Student: What is the target?

Tutor: It is a ModE family transcriptional regulator from a Caldisericota bacterium, possibly just one domain of it.

Student: Here are the starting sequences.

Target: MRRMSTKEGRRARADFGLRLKDGLNLNIRFWLSKKGKIVCASGRINLLENIEKFGSLTKAAKSMNISYRHAWLLIDGMRKAYGRKIIKTRIGGFKGGGAELTEEGKKLIKKFYRCRKEILERLRDVK

Binder, an 85-residue minibinder: SEEEEAEAEAEMLKKMYREDPEAALDYLVEKYGFDRRLLEMSEYYDEDEPDEEPKDLIRESSPAENRAMPLYLIIVNAAIDAAQQ

Predicted starting complex, target first:
């Protein structure tokens, strides 16, 4: 169960929602886990997307308003929980290094969104 | 060159990590100030959303730490590759 953020300016939200006929809003958040450990939910997936976009863990962290250490913690946690290589890093010289997703990291993003799509389709009939 | 030295260091650490993981971690701690607590945290960290950082992660990384943290990811990736053979 994931707790909602109360911090101003940051949206603590479900992955998706649905307005019901009685005026209630159904809010859904889900995650992928392996042997009882979280591998990813939307937050970690967003981090992977930003790593792919920027080619840099440092820049990805900045884009999400988190420290480099926090971004690194999320990535290493994913690797340990999933047991697979998630990103590849490169040590740079004068400019610094870079990062890119492994094939397993890319497949994980696709899996997450496939699951999200299936859930959304099944929820169309909820009243 | 710096790139050649960085690659040589990474290769040495990959070998060291495979034979004695604690020796490789000691190297990263001693030379770069790598924070071993990150390894314990990543094992048990169950938060997904970066909406509030744990207080002991608020500090900025030093330049030395910024080199060690990606280097650690390189050596553990190599260990995963080796285990899959």

Where does the binder sit?

Tutor: It covers a helical stretch of the target, including R69, H70, W72 and L73, and the neighbouring strand and loop from I87 to I91. Basic target residues such as R29, R44, K80 and K85 surround the site. The structures are computed, and every effect on binding is a judgement from modelling rather than a measurement.

Student: With the starting design as our reference, what does E to V at position 49 do?

Tutor: Binder E49, in a long loop, forms a salt bridge with target R29. The mutant's predicted affinity is higher, so it becomes the reference. Valine packs against target G43 and M64, and its backbone hydrogen-bonds to R3. That packing probably outweighs an exposed charge pair.

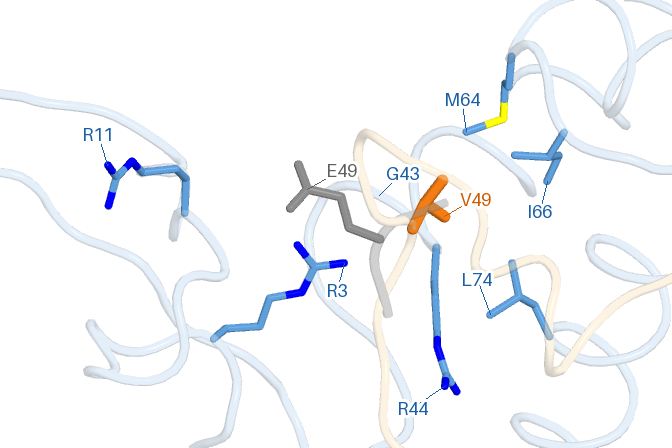
E to V at position 49 near target R3, G43 and M64, with the old side chain gray, the new one orange and target residues blue. Only one of the repeated predictions is pictured each time, with dashes for its possible hydrogen bonds; the text goes by what most predictions agree on, which may be fewer bonds.

Student: And E to L at position 53?

Tutor: In the same loop, E53 lies against target I66 and H70 and hydrogen-bonds to S67 and H70. This mutant is predicted to bind worse and is dropped. Leucine reaches target L73, but its side chain cannot hydrogen-bond, which likely matters in this loop arrangement.

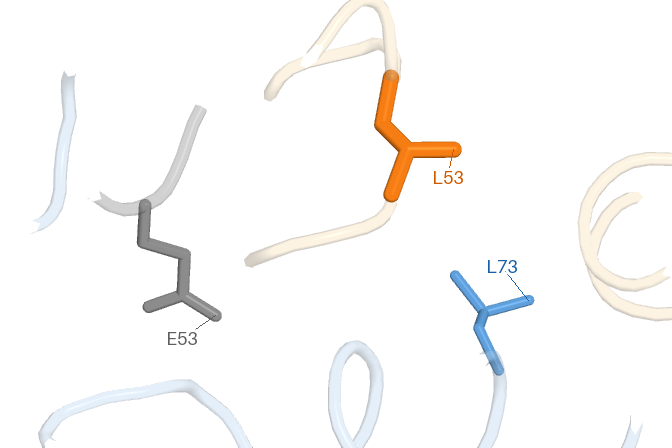
E to L at position 53 beside target L73, with the old binder laid onto the new pose.

Student: What about D to E at position 48 with P to A at position 70?

Tutor: Binder D48 touches target A41 and G43 and hydrogen-bonds to the backbone of G43 and R44. P70, in the binder's fourth helix, rests on target T89 and I91. The pair is predicted to be advantageous and is carried forward. The longer E48 forms a salt bridge with target R29 and packs against I38 and A41, while A70 keeps only a backbone hydrogen bond to T89. Extra reach may help, but neither replacement is tested alone.

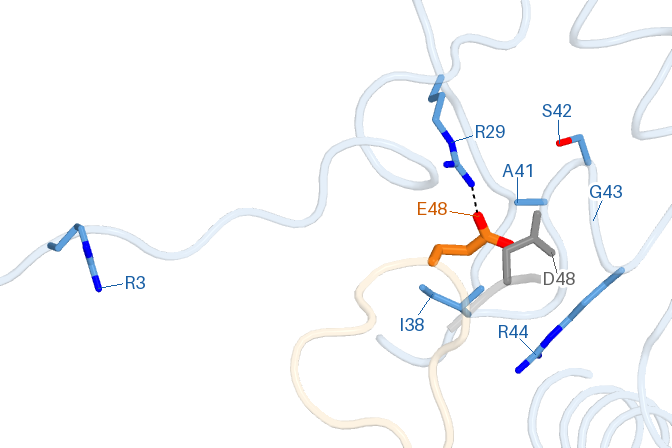
D to E at position 48, with target R29, I38 and A41.

Student: How does M to L at position 41 fare?

Tutor: M41, in the binder's third helix, leans on target L73. Predicted affinity hardly moves, so the reference stays. Leucine only grazes L73, but binder S42 now packs there, perhaps compensating.

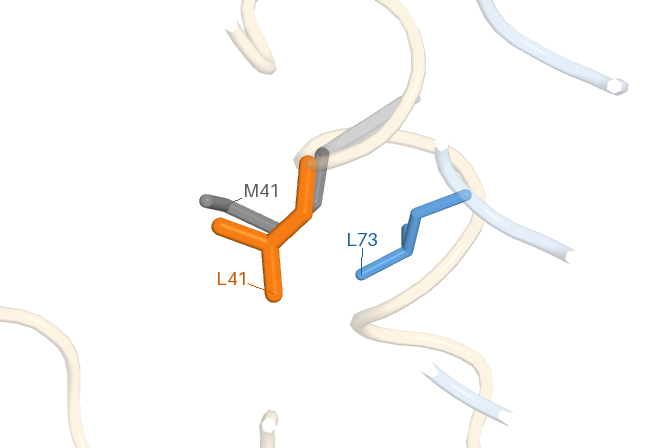
M to L at position 41, beside target L73.

Student: And L to V at position 73 of the binder?

Tutor: This fourth-helix leucine contacts target W72, I87 and T89. The replacement is predicted to be tolerated, though it is not kept. Valine loses W72 but holds the other contacts, which apparently suffice.

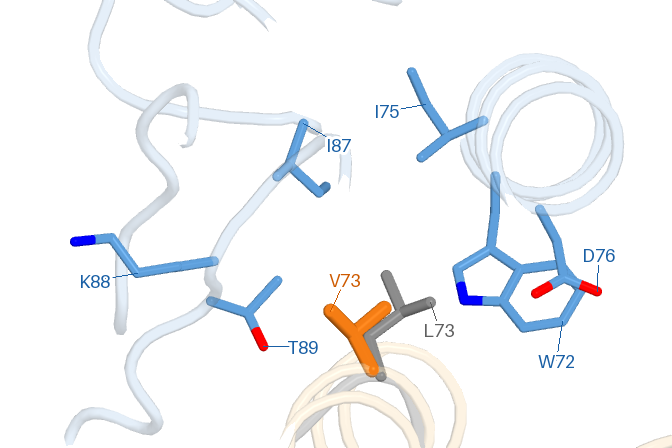
L to V at position 73, with target W72, I87 and T89.

Student: What of E to D at position 2 with L to F at position 39?

Tutor: E2, in the binder's first helix, brushes target G93 and F94, and the backbone of L39, in the third, hydrogen-bonds to target K80. The mutant is expected to be a weaker binder and is discarded. D2 just brushes G93, while F39 keeps the hydrogen bond and adds packing on K80. These contacts don't explain the loss or single out either replacement.

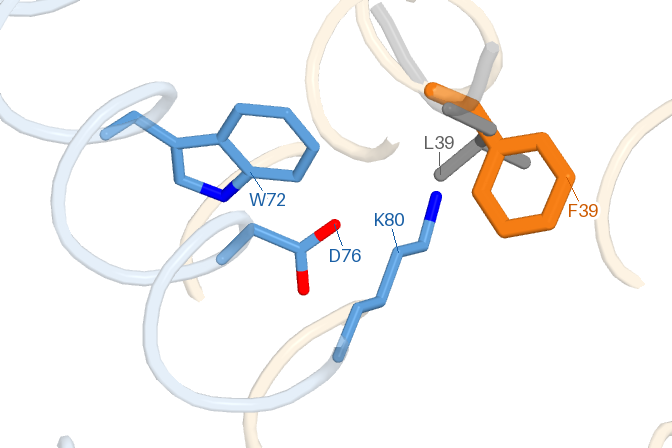
L to F at position 39, near target W72, D76 and K80.

Student: Suppose we combine E to F at position 53 and N to D at position 66?

Tutor: In the current reference, binder E53 only skims target R10, and N66, in the fourth helix, sits against target Y68. Predicted binding is about the same, so neither is kept. F53 finds no lasting contact and D66 stays on Y68. Unlike earlier, E53 has no hydrogen bonds to the target to lose, which may explain the tolerance.

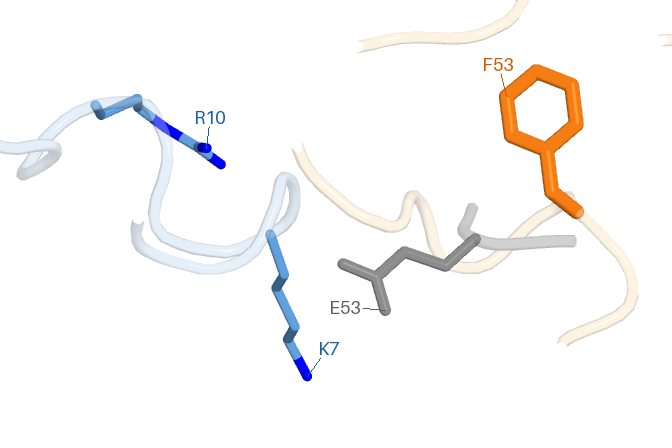
E to F at position 53, near target K7 and R10.

Student: What does L to Y at position 57 do?

Tutor: This binder loop residue hydrogen-bonds to target R69 through its backbone. Predicted affinity is similar, and the reference stands. Tyrosine lies against target M4 instead, seemingly an even trade.

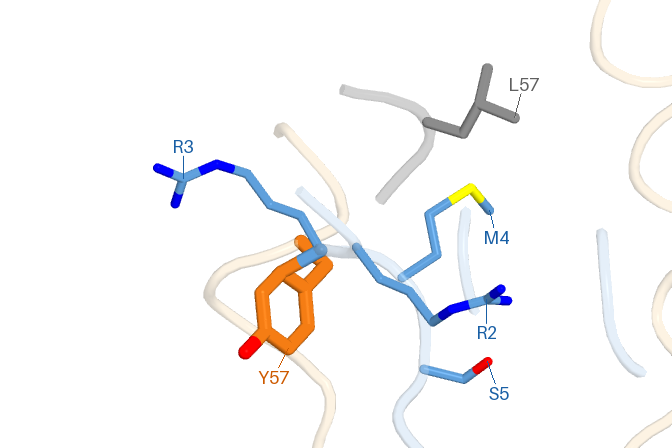
L to Y at position 57 near target M4 and S5, with the old binder laid onto the new pose.

Student: And D to E at position 56?

Tutor: Binder D56 also makes a backbone hydrogen bond to target R69. The replacement is predicted to be neutral and is left out. E56 has no stable contact, but binder E53 returns to target I66 and H70, so the loop may compensate by shifting.

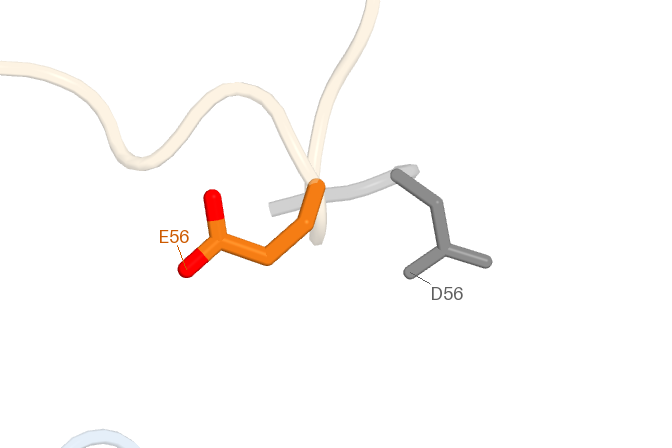
D to E at position 56, with no target residue close enough to draw.

Student: How about E to Y at position 48?

Tutor: Binder E48 has its salt bridge to target R29 and packs against I38 and A41. The mutant is predicted to bind about as well and is not adopted. Tyrosine makes no persistent contact, suggesting that the bridge is dispensable and cautioning against crediting it for the earlier gain.

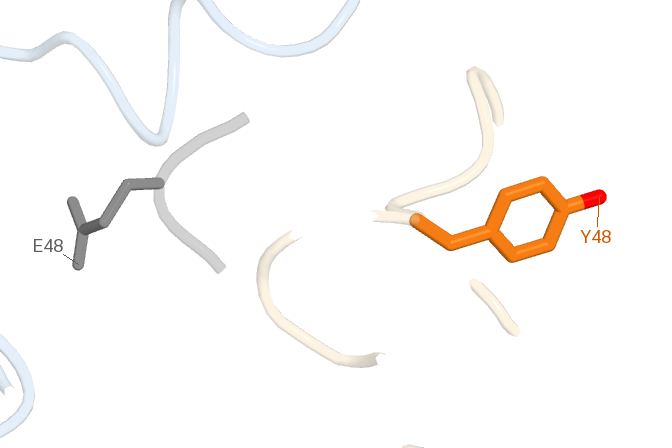
E to Y at position 48, with the old binder laid onto the new pose and no target residue near enough to draw.

Student: What about E to D at position 47 with P to L at position 50?

Tutor: In the binder's loop, E47 packs on target R44 and hydrogen-bonds to its backbone, while P50 touches target R10. Together the replacements are predicted to be tolerated, leaving the reference in place. D47 forms a salt bridge with R44 and L50 loses steady contact, so a gain and a loss may cancel.

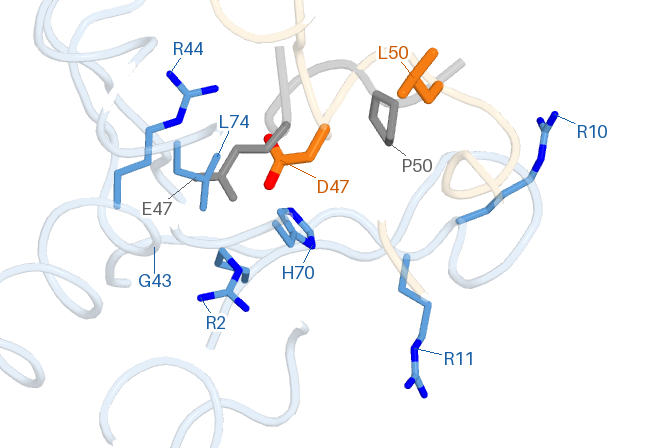
E to D at position 47 and P to L at position 50, with target R10 and R44.

Student: And E to Q at position 53 with I to L at position 58?

Tutor: Binder E53 skims target R10, and the backbone of I58, further along the loop, hydrogen-bonds to target S67. This mutant is expected to be a stronger binder and becomes the reference. Q53 has no regular contact, while L58 keeps the hydrogen bond and adds packing on target H70. Leucine's different branching may suit the ring, though the pairing leaves the cause open.

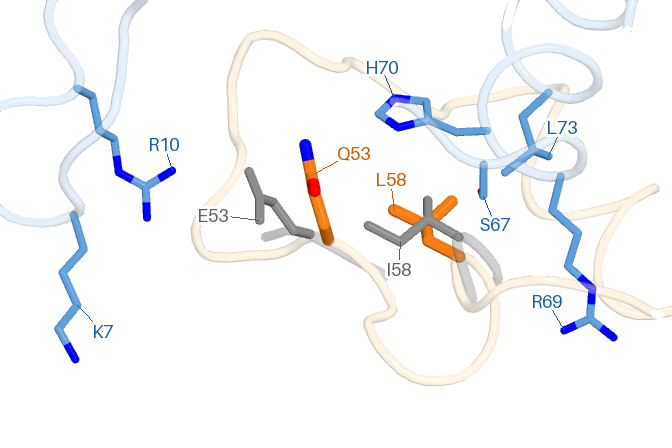
I to L at position 58 and E to Q at position 53, with target R10, S67 and H70.

Student: What happens with L to A at position 58 and E to D at position 65?

Tutor: Binder L58 holds target S67 and H70, and E65, in the fourth helix, forms a salt bridge with target R69. The combination is predicted to be damaging, so it is set aside. A58 scarcely reaches S67, whereas D65 keeps the bridge. Losing leucine's bulk is a plausible cause, but the shorter acid could contribute.

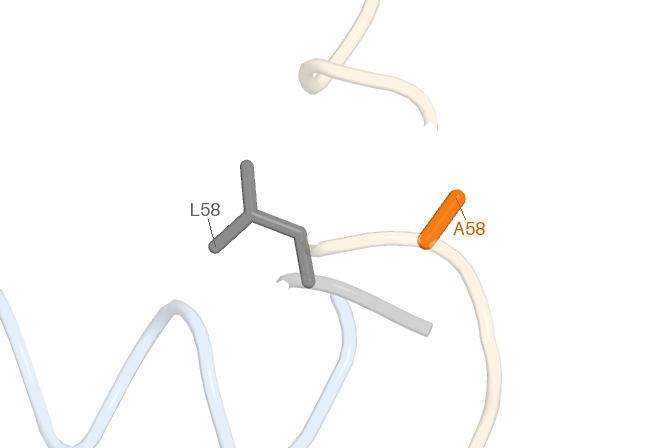
L to A at position 58, with the old binder laid onto the new pose and no target residue within drawing range.

Student: And L to A at position 38 with Q to E at position 84?

Tutor: L38, in the binder's third helix, packs against target W72 and L73, and Q84, near its end, grazes target R84. Predicted affinity is essentially unchanged, and neither is retained. A38 still touches W72, which may be enough, and E84 finds no steady partner.

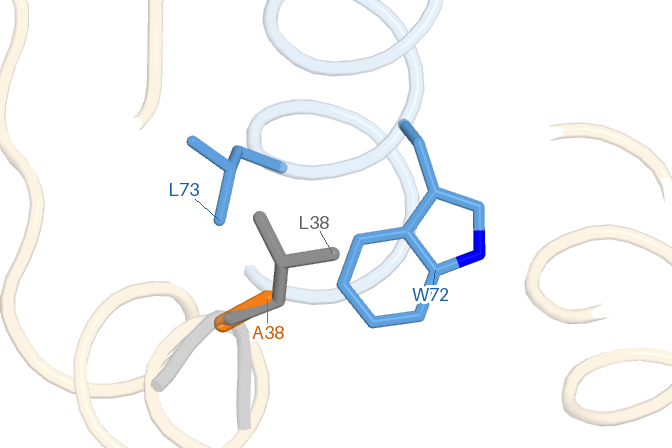
L to A at position 38, with target W72 and L73.

Student: What about E to N at position 30 with L to M at position 73?

Tutor: E30, in the binder's second helix, has no stable target contact, while binder L73 rests on target W72 and T89. The mutant is predicted to bind comparably, so the reference holds. N30 remains uninvolved, and M73 touches target W72, I75 and I87. As with valine, this patch seems to accept another hydrophobic shape.

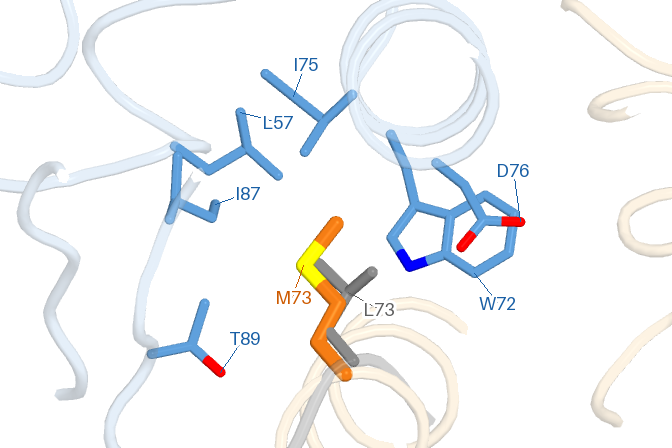
L to M at position 73, with target W72, I75 and I87.

Student: How does Y to F at position 45 fare?

Tutor: Binder Y45, in the loop, packs against target H70 and L74, hydrogen-bonds to H70 and makes a backbone hydrogen bond to R44. Predicted binding stays level, and tyrosine remains. Phenylalanine loses the bond to H70 but keeps the rest and adds target L73, so the hydroxyl appears optional.

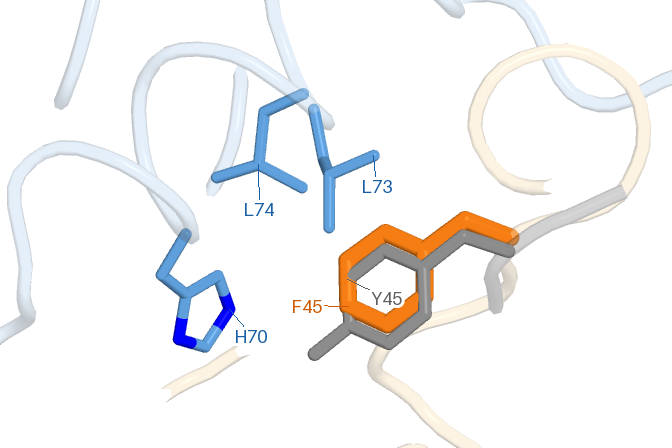
Y to F at position 45, with target H70, L73 and L74.

Student: And M to I at position 41?

Tutor: Binder M41 still leans on target L73. Isoleucine is predicted to be tolerated but is not taken up. It packs on the same residue, so several hydrophobic side chains seem to serve here.

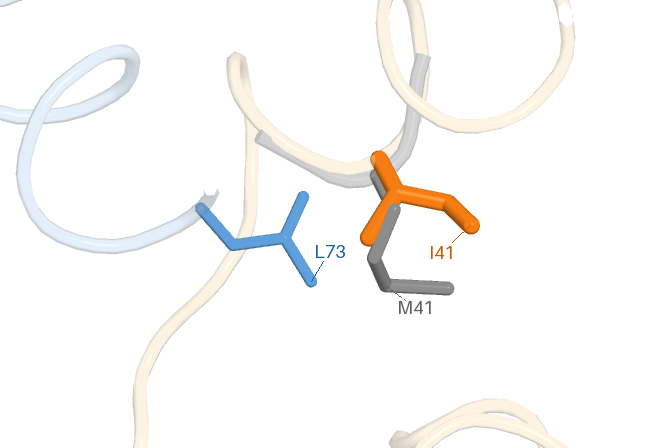
M to I at position 41, beside target L73.

Student: What does I to S at position 74 do?

Tutor: I74, in the binder's fourth helix, lies across target T89, R90 and I91. Predicted affinity is much the same, and the reference is unchanged. Serine only just reaches T89, but binder A70 now packs there and other contacts appear nearby, possibly offsetting the loss.

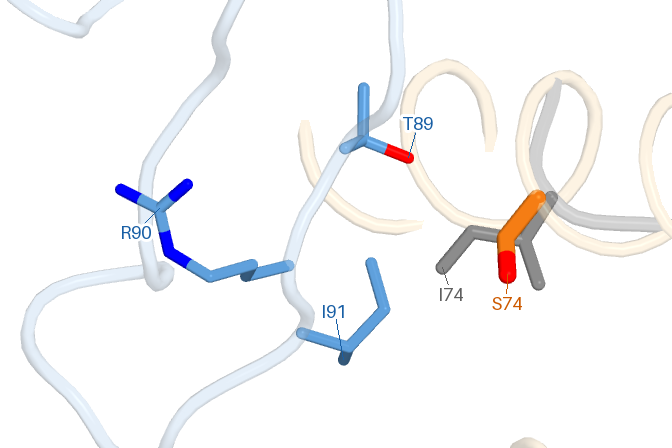
I to S at position 74, with target T89, R90 and I91.

Student: Which design is best overall?

Tutor: The one carrying E48, V49, Q53, L58 and A70. It is predicted to bind far better than the start, with a confidently modelled interface.

Final design: SEEEEAEAEAEMLKKMYREDPEAALDYLVEKYGFDRRLLEMSEYYDEEVPDEQPKDLLRESSPAENRAMALYLIIVNAAIDAAQQ

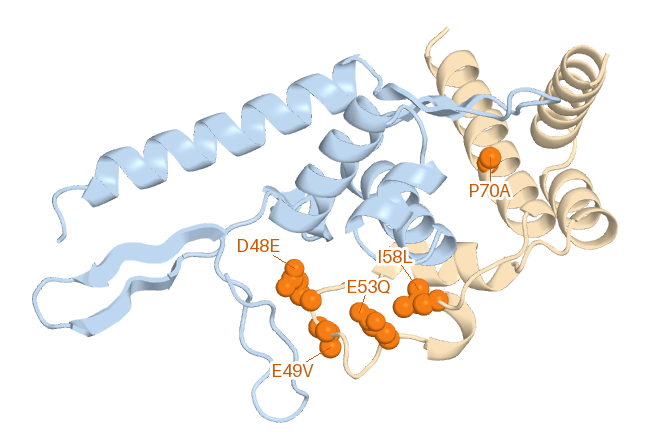
The final complex, with the target pale blue, the binder pale orange and side chains that differ from the start as orange spheres.

Student: So what does this target want from a binder?

Tutor: The predictions favor hydrophobic cover around target W72 and L73, supplied by binder positions 34, 38, 41, 69, 72 and 73, and along target T89 to I91, by positions 71, 73 and 74. Exact shape matters little at 38, 41 and 73, and 74 even accepts serine. Binder acids at 43, 47, 65 and 81 meet target K37, R44, R69 and K85, and S42 hydrogen-bonds to D76 and K80, though these polar contacts are largely untested.

In the binder's loop, the predictions favor valine at 49 and, less certainly, leucine at 58 beside target H70, while either tyrosine or phenylalanine suits 45. The alanine at 70 is favored only as part of a pair. Avoid leucine at 53 while that position hydrogen-bonds to target S67 and H70, and avoid combining binder A58 with D65, or D2 with F39.